The starting design was a nanobody (VHH) directed at a bacterial DUF5678 domain-containing protein. Residues are numbered sequentially along each chain, not by an antibody scheme.

Target: MPDSSRIISGKKFMWDGVVYPTQEEAQGVVEKYRKDNFEVESEEEENQFLVYTRRAVKEIVLDGKPPA

Starting design: EVQLLESGGGLVQAGDSLRLSCAASGRTSSINQMGWFRQAPGKEREFVAAINLIIGTTYYADSVKGRFTISRDNAKNTVYLQMNSLKPEDTAIYYCAASREIINLRSQYTPDYSYWGQGTQVTVSS

This is the structural model for those sequences.
Amino acid sequence: MPDSSRIISGKKFMWDGVVYPTQEEAQGVVEKYRKDNFEVESEEEENQFLVYTRRAVKEIVLDGKPPA
Amino acid sequence: EVQLLESGGGLVQAGDSLRLSCAASGRTSSINQMGWFRQAPGKEREFVAAINLIIGTTYYADSVKGRFTISRDNAKNTVYLQMNSLKPEDTAIYYCAASREIINLRSQYTPDYSYWGQGTQVTVSS
């Protein structure tokens, strides 16, 4: 079972819970997430592709609380 | 400051269908994933279904797969749970939940969801 999260460069990335069967499908999903301002890391594991995401935060505090 | 409001619950007979709705209001642009959970009397809240609002992928608990369908409206402010072939064991309070993050779509861990509705009762008589 893929890990539910990963720490990459000190940032927590979350697996989206889907195992993609091809690199093409995973890349299409990566592009969709990036258009919505997510940081995205894809990984290949045993000919299966995993996508880990993190919302890209620009250090703007809009609701009075800092991001986690 | 996201509010979730479930509707569509009621009393039905086994074999019937119901459609639940969950309307999100407030800062809805911050919601990226939504799901349904349910809780029968004396039992822990259990996962039913989830949808990733960015890419549209869905996931279902085994007990409802093939009978229930989660979907969303075009504005992505409302999700639905179409419940077909209802059984008495589906009797529960159904809760809508939402996350500000993309989380493991298969996650049944309730703290992974930041926002919760008040619930709507579904009762299925035999």

All structures and binding effects described here are computed estimates that would require experimental confirmation.

In CDR2, binder Ile54 and Ile55 covered a largely helical patch of target Val29, Lys32, Tyr33, Asp36 and Phe38, while Asn52 hydrogen-bonded to target Tyr33 and Thr57 met target Val18. In CDR3, Ile102 lay against target Asp16, Tyr33 and Phe38, and Asn104 and Leu105 paired backbone to backbone with target Trp15 and Asp16. In CDR1, Asn32 hydrogen-bonded to target Arg55.

Each variant was built on and compared with the best design so far, and its changes were discarded unless noted. Changes always refer to the binder.

## Variant 1

Ser114Asp replaced a CDR3 serine that had no lasting contact with the target. As a result, predicted affinity was gained, and the change was kept. The aspartate made no lasting contact either, so the contacts did not explain the gain.

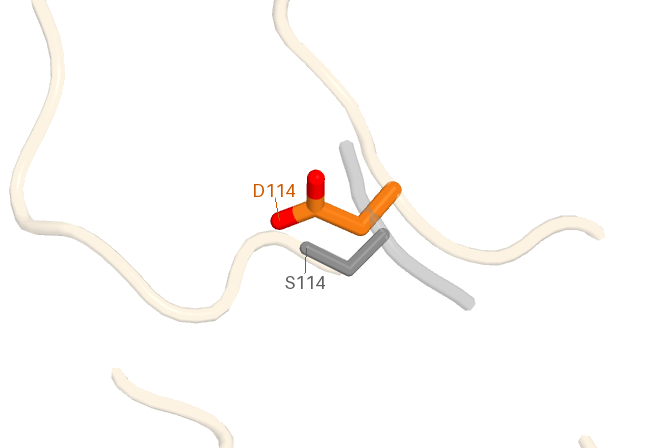
Ser114Asp, with no target residue near enough to draw; close-ups show old side chains in gray, new ones in orange and target residues in blue. In every panel, a dashed line is a polar contact in that particular model; a bond that most other predictions lack is treated as absent in the text.

## Variant 2

Arg100Trp and Arg106Phe replaced two CDR3 arginines, the first grazing target Arg55 and the second hydrogen-bonded to the backbone of target Gly17. Predicted binding went down. Trp100 rested against target Arg55 and Lys58, but Phe106 lost touch, and the backbone pairing with target Trp15 and Asp16 disappeared. The added aromatic contact apparently did not repay those hydrogen bonds.

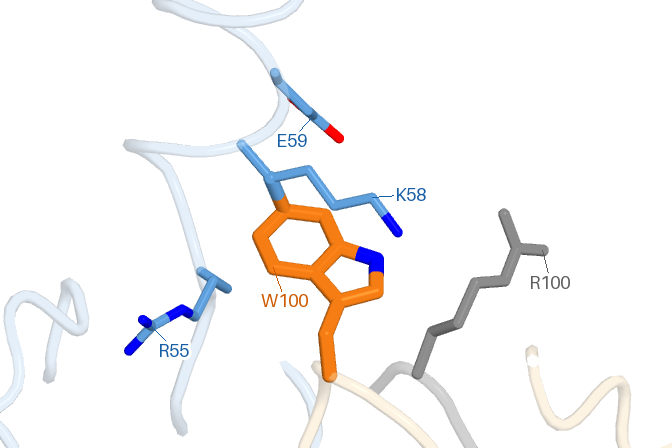
Arg100Trp beside target Arg55, Lys58 and Glu59.

## Variant 3

Asn32Ser, Arg100Gln and Asn104Asp were combined. The old residues had respectively contacted target Phe38, grazed target Arg55 and paired with the backbone of target Trp15. This form was predicted to grip the target more tightly, and all three changes were kept.

Ser32 hydrogen-bonded to target Arg55, and Asp104 added a bond to target Ser4. Gln100 lay along target Lys58 and Glu59, bonding to target Arg55 through its own backbone and to the backbone of target Glu59. Binder Glu101 also engaged target Arg55. Removing a positive charge near this basic stretch plausibly helped, although no change was isolated.

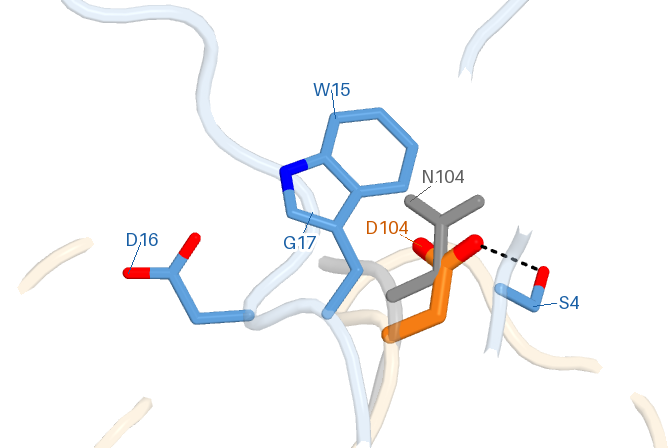
Asn104Asp beside target Ser4, Trp15, Asp16 and Gly17.

## Variant 4

Glu101Gln and Ile102Phe altered adjacent CDR3 residues. Glu101 had formed a salt bridge with target Lys58 and bonded to the backbone of target Arg55, while Ile102 had rested on target Asp16, Tyr33 and Phe38. The variant performed far worse in prediction. The binder moved, Gln101 disengaged, and Phe102 exchanged target Asp16 for Thr53. Lost charge pairing and extra bulk could both have contributed.

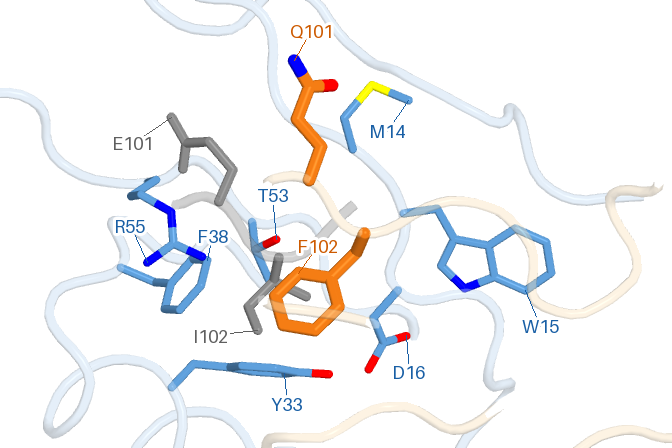
Ile102Phe and Glu101Gln near target Asp16, Tyr33, Phe38 and Arg55.

## Variant 5

Ser32Ile, Gln100Trp and Asp104Gln replaced residues hydrogen-bonded to target Arg55, Glu59 and Ser4, respectively. The predicted consequence for complex formation was a large loss. No reliable binding arrangement emerged, so it could only be inferred that the larger side chains disrupted these polar contacts.

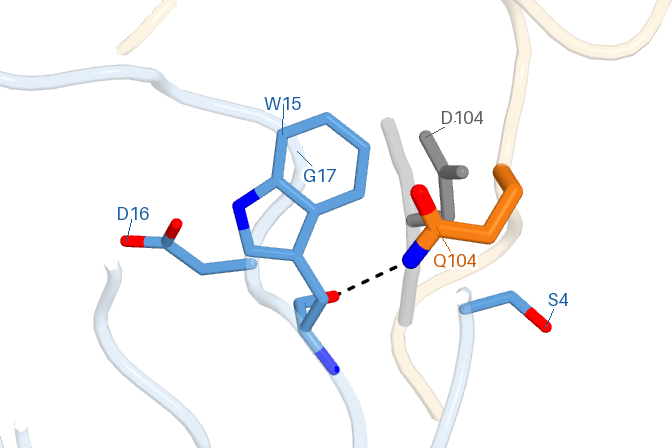
Asp104Gln near target Ser4, Trp15, Asp16 and Gly17.

## Variant 6

Ile102Gly removed the side chain lying on target Asp16, Tyr33 and Phe38, and Leu105Asn altered a residue paired with the backbone of target Asp16. Much predicted affinity was lost, and the binder could not be placed with confidence. Glycine probably left the aromatic patch uncovered and loosened CDR3, though Asn105 may have contributed.

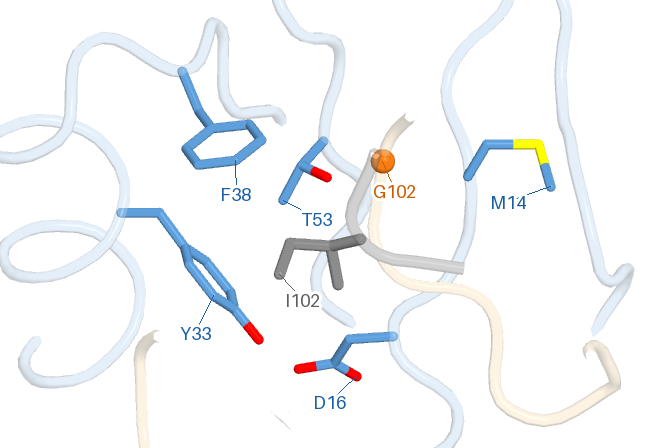
Ile102Gly, overlaid on the earlier design's pose, near target Asp16, Tyr33 and Phe38.

## Variant 7

Gln100Ser shortened the residue lying along target Lys58 and Glu59, and Arg106Tyr replaced one resting on target Trp15. Predicted binding fell. The binder was repositioned, Tyr106 met target Met1, and Ser100 kept only its backbone bond to target Arg55. Serine was probably too short to reproduce the glutamine's contacts.

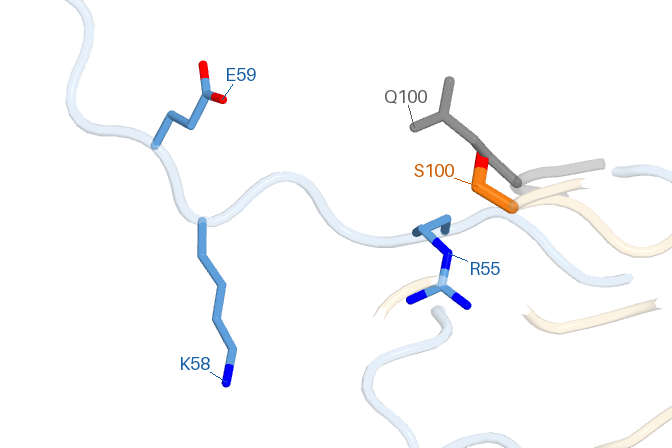
Gln100Ser beside target Arg55, Lys58 and Glu59.

## Variant 8

Asn52Tyr replaced the CDR2 hydrogen-bond partner of target Tyr33, and Ile102Val trimmed another residue touching that ring. The predicted grip was far weaker, and no dependable complex was obtained. A bulky tyrosine may have crowded this site while valine underfilled it.

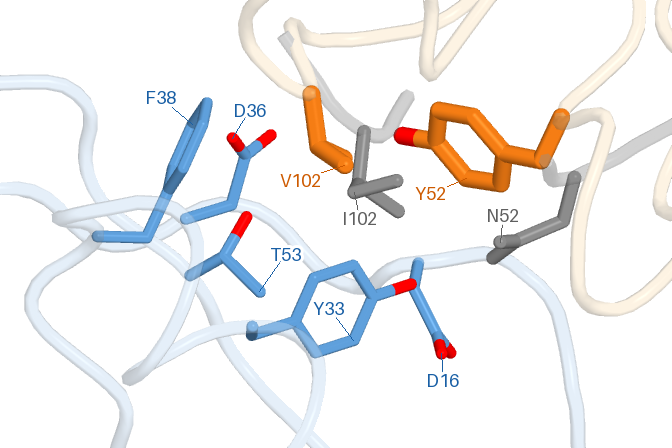
Ile102Val and Asn52Tyr near target Asp16, Tyr33, Asp36 and Phe38.

## Variant 9

Thr57His, Ile102Tyr and Tyr115Lys were combined. Thr57 had touched target Val18, Ile102 had covered target Asp16, Tyr33 and Phe38, and Tyr115 had hydrogen-bonded to target Glu59. The variant was predicted to perform far worse. His57 still reached target Val18, but Tyr102 only brushed target Met14 and Thr53, and Lys115 disengaged. Tyrosine seemed a poor fit for the isoleucine's site, although the loss could not be assigned to it alone.

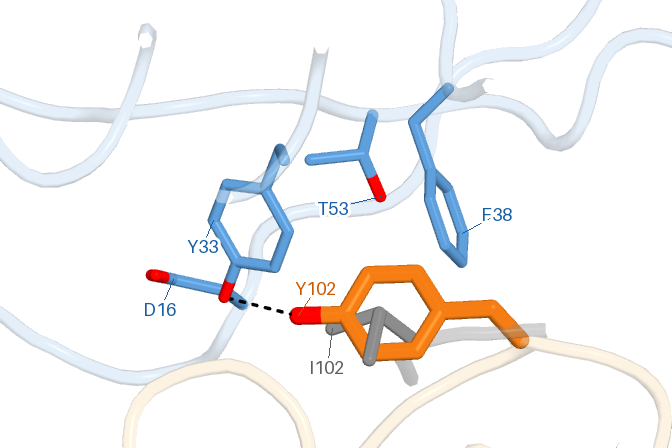
Ile102Tyr near target Asp16, Tyr33, Phe38 and Thr53.

## Variant 10

Ile54Asp, Glu101Asp and Asp104Leu altered three regions of the interface. Ile54 had covered target Tyr33, Asp36 and Phe38, Glu101 had bridged to target Lys58, and Asp104 had bonded to target Ser4 and Trp15. Predicted complex formation suffered greatly, leaving the binder's position unresolved. An acid beside target Asp36, a shorter reach toward target Lys58 and a lost polar side chain were all plausible causes.

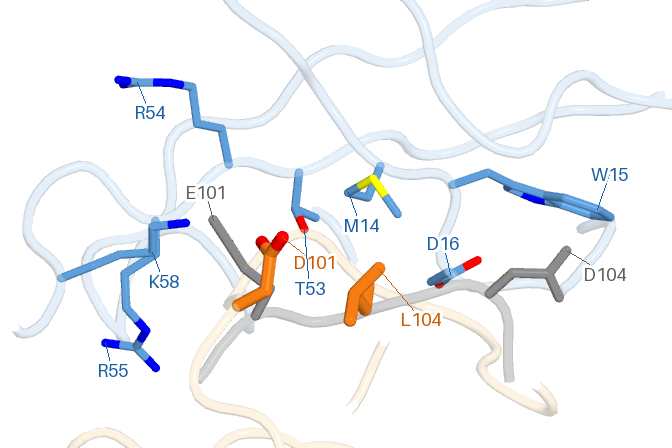
Glu101Asp and Asp104Leu, overlaid on the earlier design's pose, near target Trp15, Asp16, Arg55 and Lys58.

## Variant 11

Ser29Trp, Asn52Lys and Arg106Trp replaced residues that had respectively skimmed target Arg55, bonded to target Tyr33 and rested on target Trp15. Predicted affinity dropped sharply, and no trustworthy arrangement was found. As in variant 8, replacing Asn52 was a suspect, but the tryptophans could not be excluded.

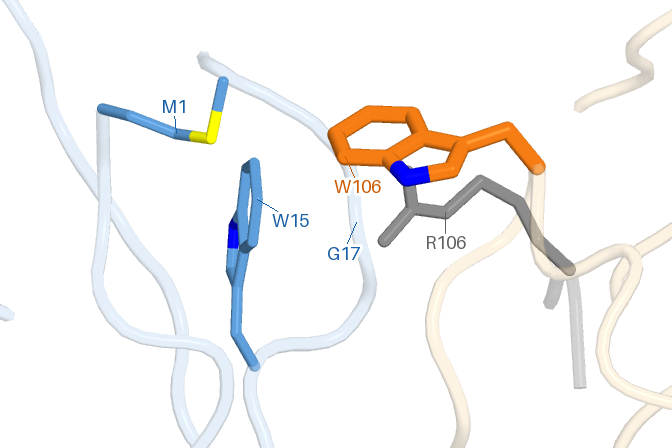
Arg106Trp near target Met1, Trp15 and Gly17.

## Variant 12

Ser29Tyr, Arg106Ser and Tyr115Leu replaced a light contact with target Arg55, a contact with target Trp15 and a hydrogen bond to target Glu59. Predicted binding stayed about level, and the changes were not kept. Tyr29 settled against target Glu59 and Val61, whereas Ser106 and Leu115 only grazed the target. Either gains offset losses or these positions mattered little.

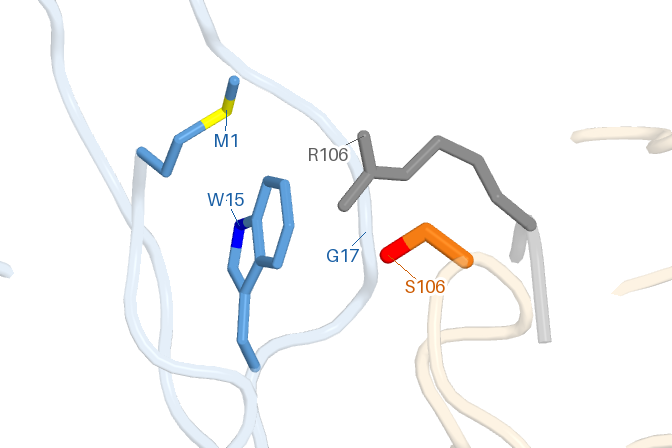
Arg106Ser near target Met1, Trp15 and Gly17.

## Variant 13

Gln100Trp and Arg106Tyr put aromatic rings at positions that had engaged target Arg55, Lys58 and Glu59, and target Trp15, respectively. This form was expected to hold the target less tightly. The binder shifted, Trp100 retained only target Lys58, Tyr106 skimmed target Gly17, and binder Glu101 lost its salt bridge. Tryptophan may have disturbed the polar network, but Tyr106, shared with variant 7, could also have been responsible.

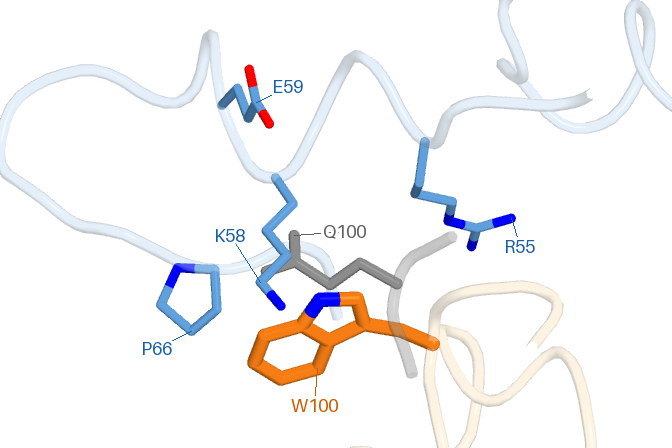
Gln100Trp near target Arg55, Lys58, Glu59 and Pro66.

## Variant 14

Gln33Glu in CDR1 and Gly56Asp in CDR2 replaced residues without persistent target contacts. The variant was predicted to outperform the best design so far, and both changes were kept. Neither acid engaged the target directly. Elsewhere, binder Ser32, Arg45 and Ile54 gained contact with target Phe38, Pro66 and Lys32, respectively, while Ile102 lost target Tyr33. Longer-range attraction to basic target residues was possible, but the contacts offered no clear explanation.

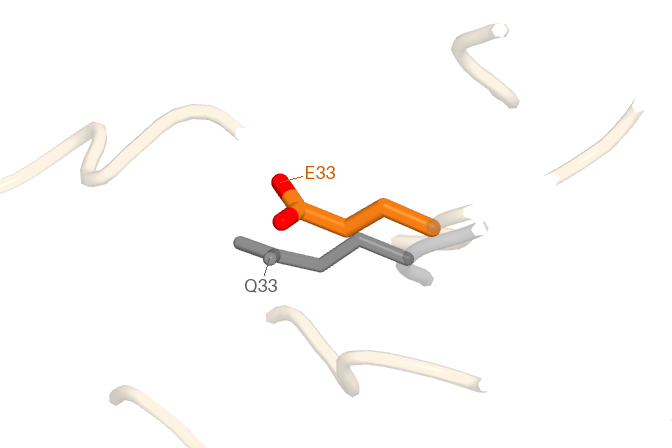
Gln33Glu, with no target residue near enough to draw.

## Variant 15

Ser29Phe replaced a CDR1 residue by now out of contact, and Glu101Gln neutralized the salt-bridge partner of target Lys58. The predicted effect on complex formation was a large loss. In a displaced complex, Phe29 brushed target Arg55, and Gln101 still bonded to that residue's backbone but lost target Lys58 and Met14. Together with variant 4, this suggested that the charge at position 101 mattered.

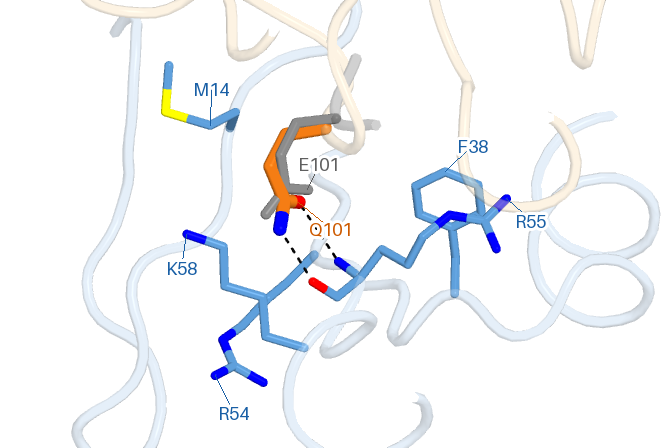
Glu101Gln near target Met14, Arg55 and Lys58.

## Variant 16

Ser32Val, Glu101Asn and Gln108Gly were combined. Ser32 had touched target Phe38 and bonded to target Arg55, Glu101 had engaged target Met14, Arg55 and Lys58, and Gln108 had grazed target Met14. Predicted affinity was greatly reduced. The binder moved, Val32 kept only target Phe38, Asn101 merely brushed target Arg55, and Gly108 lost contact. Releasing the polar hold on target Arg55 and Lys58 was the likely cause.

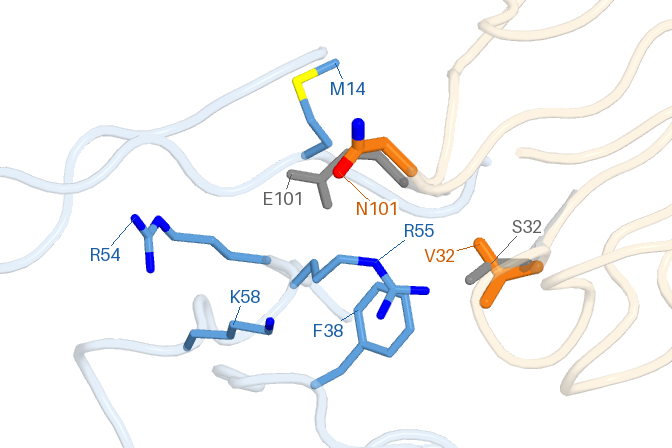
Glu101Asn and Ser32Val near target Met14, Phe38, Arg55 and Lys58.

## Variant 17

Ser32Asn and Gln100Arg restored two starting residues in place of ones bonded to target Arg55, with Gln100 also contacting target Lys58 and Glu59. Predicted binding went down steeply, and the complex could not be modelled reliably. This supported the joint value of Ser32 and Gln100 without separating them.

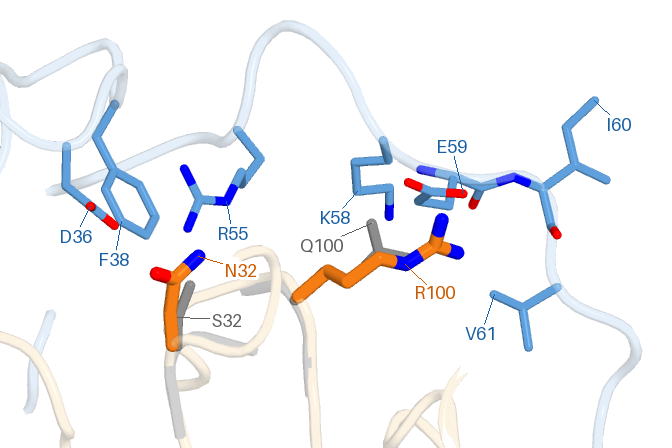
Gln100Arg and Ser32Asn, overlaid on the earlier design's pose, near target Phe38, Arg55, Lys58 and Glu59.

## Variant 18

Ile55Asn and Tyr59Asn altered CDR2. Ile55 had lain on target Val29, Lys32 and Tyr33, while Tyr59 had covered target Asp16 and Gly17 and bonded to the former's backbone. The modelled grip was far looser, with no credible placement of the binder. Small polar amides probably supplied neither the nonpolar surface nor the reach of the original residues.

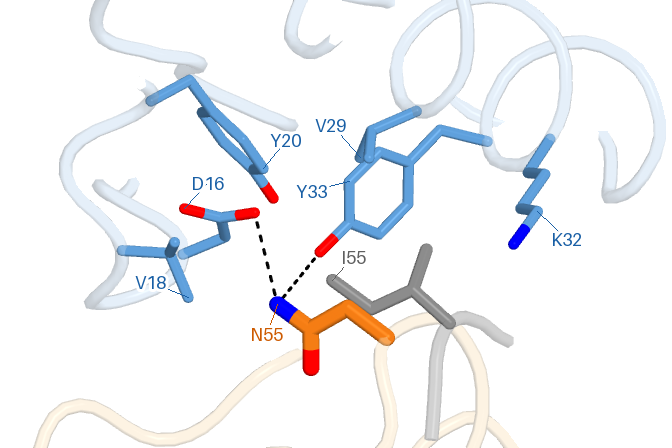
Ile55Asn near target Val29, Lys32 and Tyr33.

## Variant 19

Ser30Asn, Gln100Arg and Gln108Phe were combined. Ser30 had skimmed target Arg55 and Glu59, Gln100 had engaged both along with target Lys58, and Gln108 had grazed target Met14. The variant fared far worse in prediction. Asn30 and Arg100 bonded to target Arg55 through their backbones, and Phe108 made only glancing contacts. Position 100 lost target Lys58 and Glu59, and binder Glu101 lost its salt bridge, again suggesting that arginine suited this basic stretch poorly.

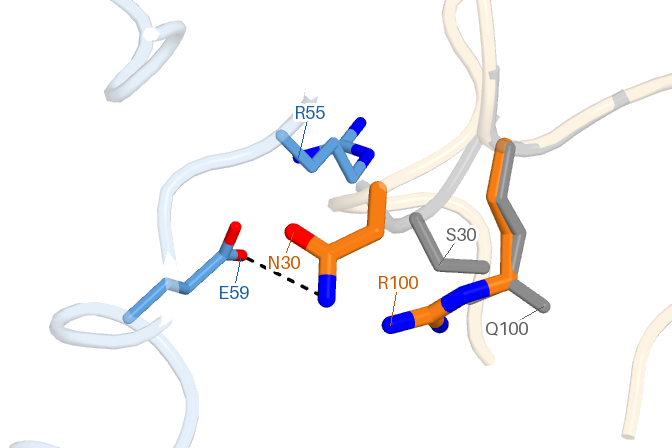
Gln100Arg and Ser30Asn near target Arg55 and Glu59, with the old binder overlaid on the new pose.

## Final design and target preferences

The best design overall was variant 14, carrying Asn32Ser, Gln33Glu, Gly56Asp, Arg100Gln, Asn104Asp and Ser114Asp. Its predicted binding was far better than that of the starting design, and its interface was modelled with moderate confidence.

Final design: EVQLLESGGGLVQAGDSLRLSCAASGRTSSISEMGWFRQAPGKEREFVAAINLIIDTTYYADSVKGRFTISRDNAKNTVYLQMNSLKPEDTAIYYCAASQEIIDLRSQYTPDYDYWGQGTQVTVSS

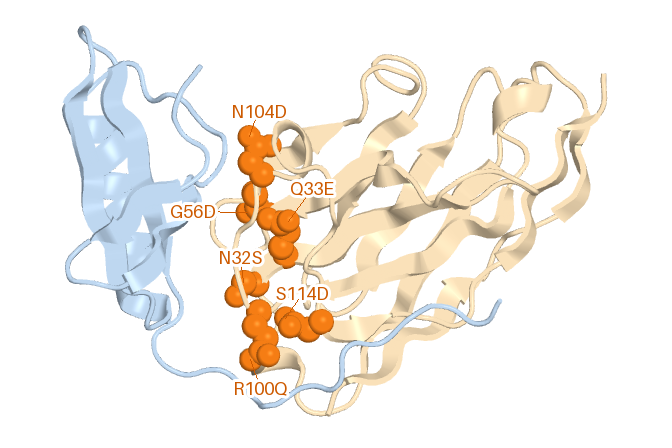
The final complex, with the target in pale blue, the binder in pale orange and side chains differing from the start as orange spheres.

The predictions favored a polar hold on the target's Arg55, Lys58 and Glu59 loop: a small hydrogen-bonding serine at binder position 32, a neutral glutamine at 100 and a full-length glutamate at 101. Over target Val29, Lys32, Tyr33 and Phe38, they favored isoleucines at binder positions 54, 55 and 102, with Asn52 bonded to target Tyr33. Binder Tyr59, Asp104 and Arg106 covered the target's Asp16 and Gly17 loop. Added acids at binder positions 33, 56 and 114 accompanied predicted gains for reasons that remained unclear.

Because most changes came in groups, these preferences were inferences. The predictions argued against resizing binder Ile102, neutralizing or shortening Glu101, placing arginine or tryptophan at 100, enlarging Ser32 or Asn52, putting an aromatic ring at 106, and making Ile54 or Ile55 polar.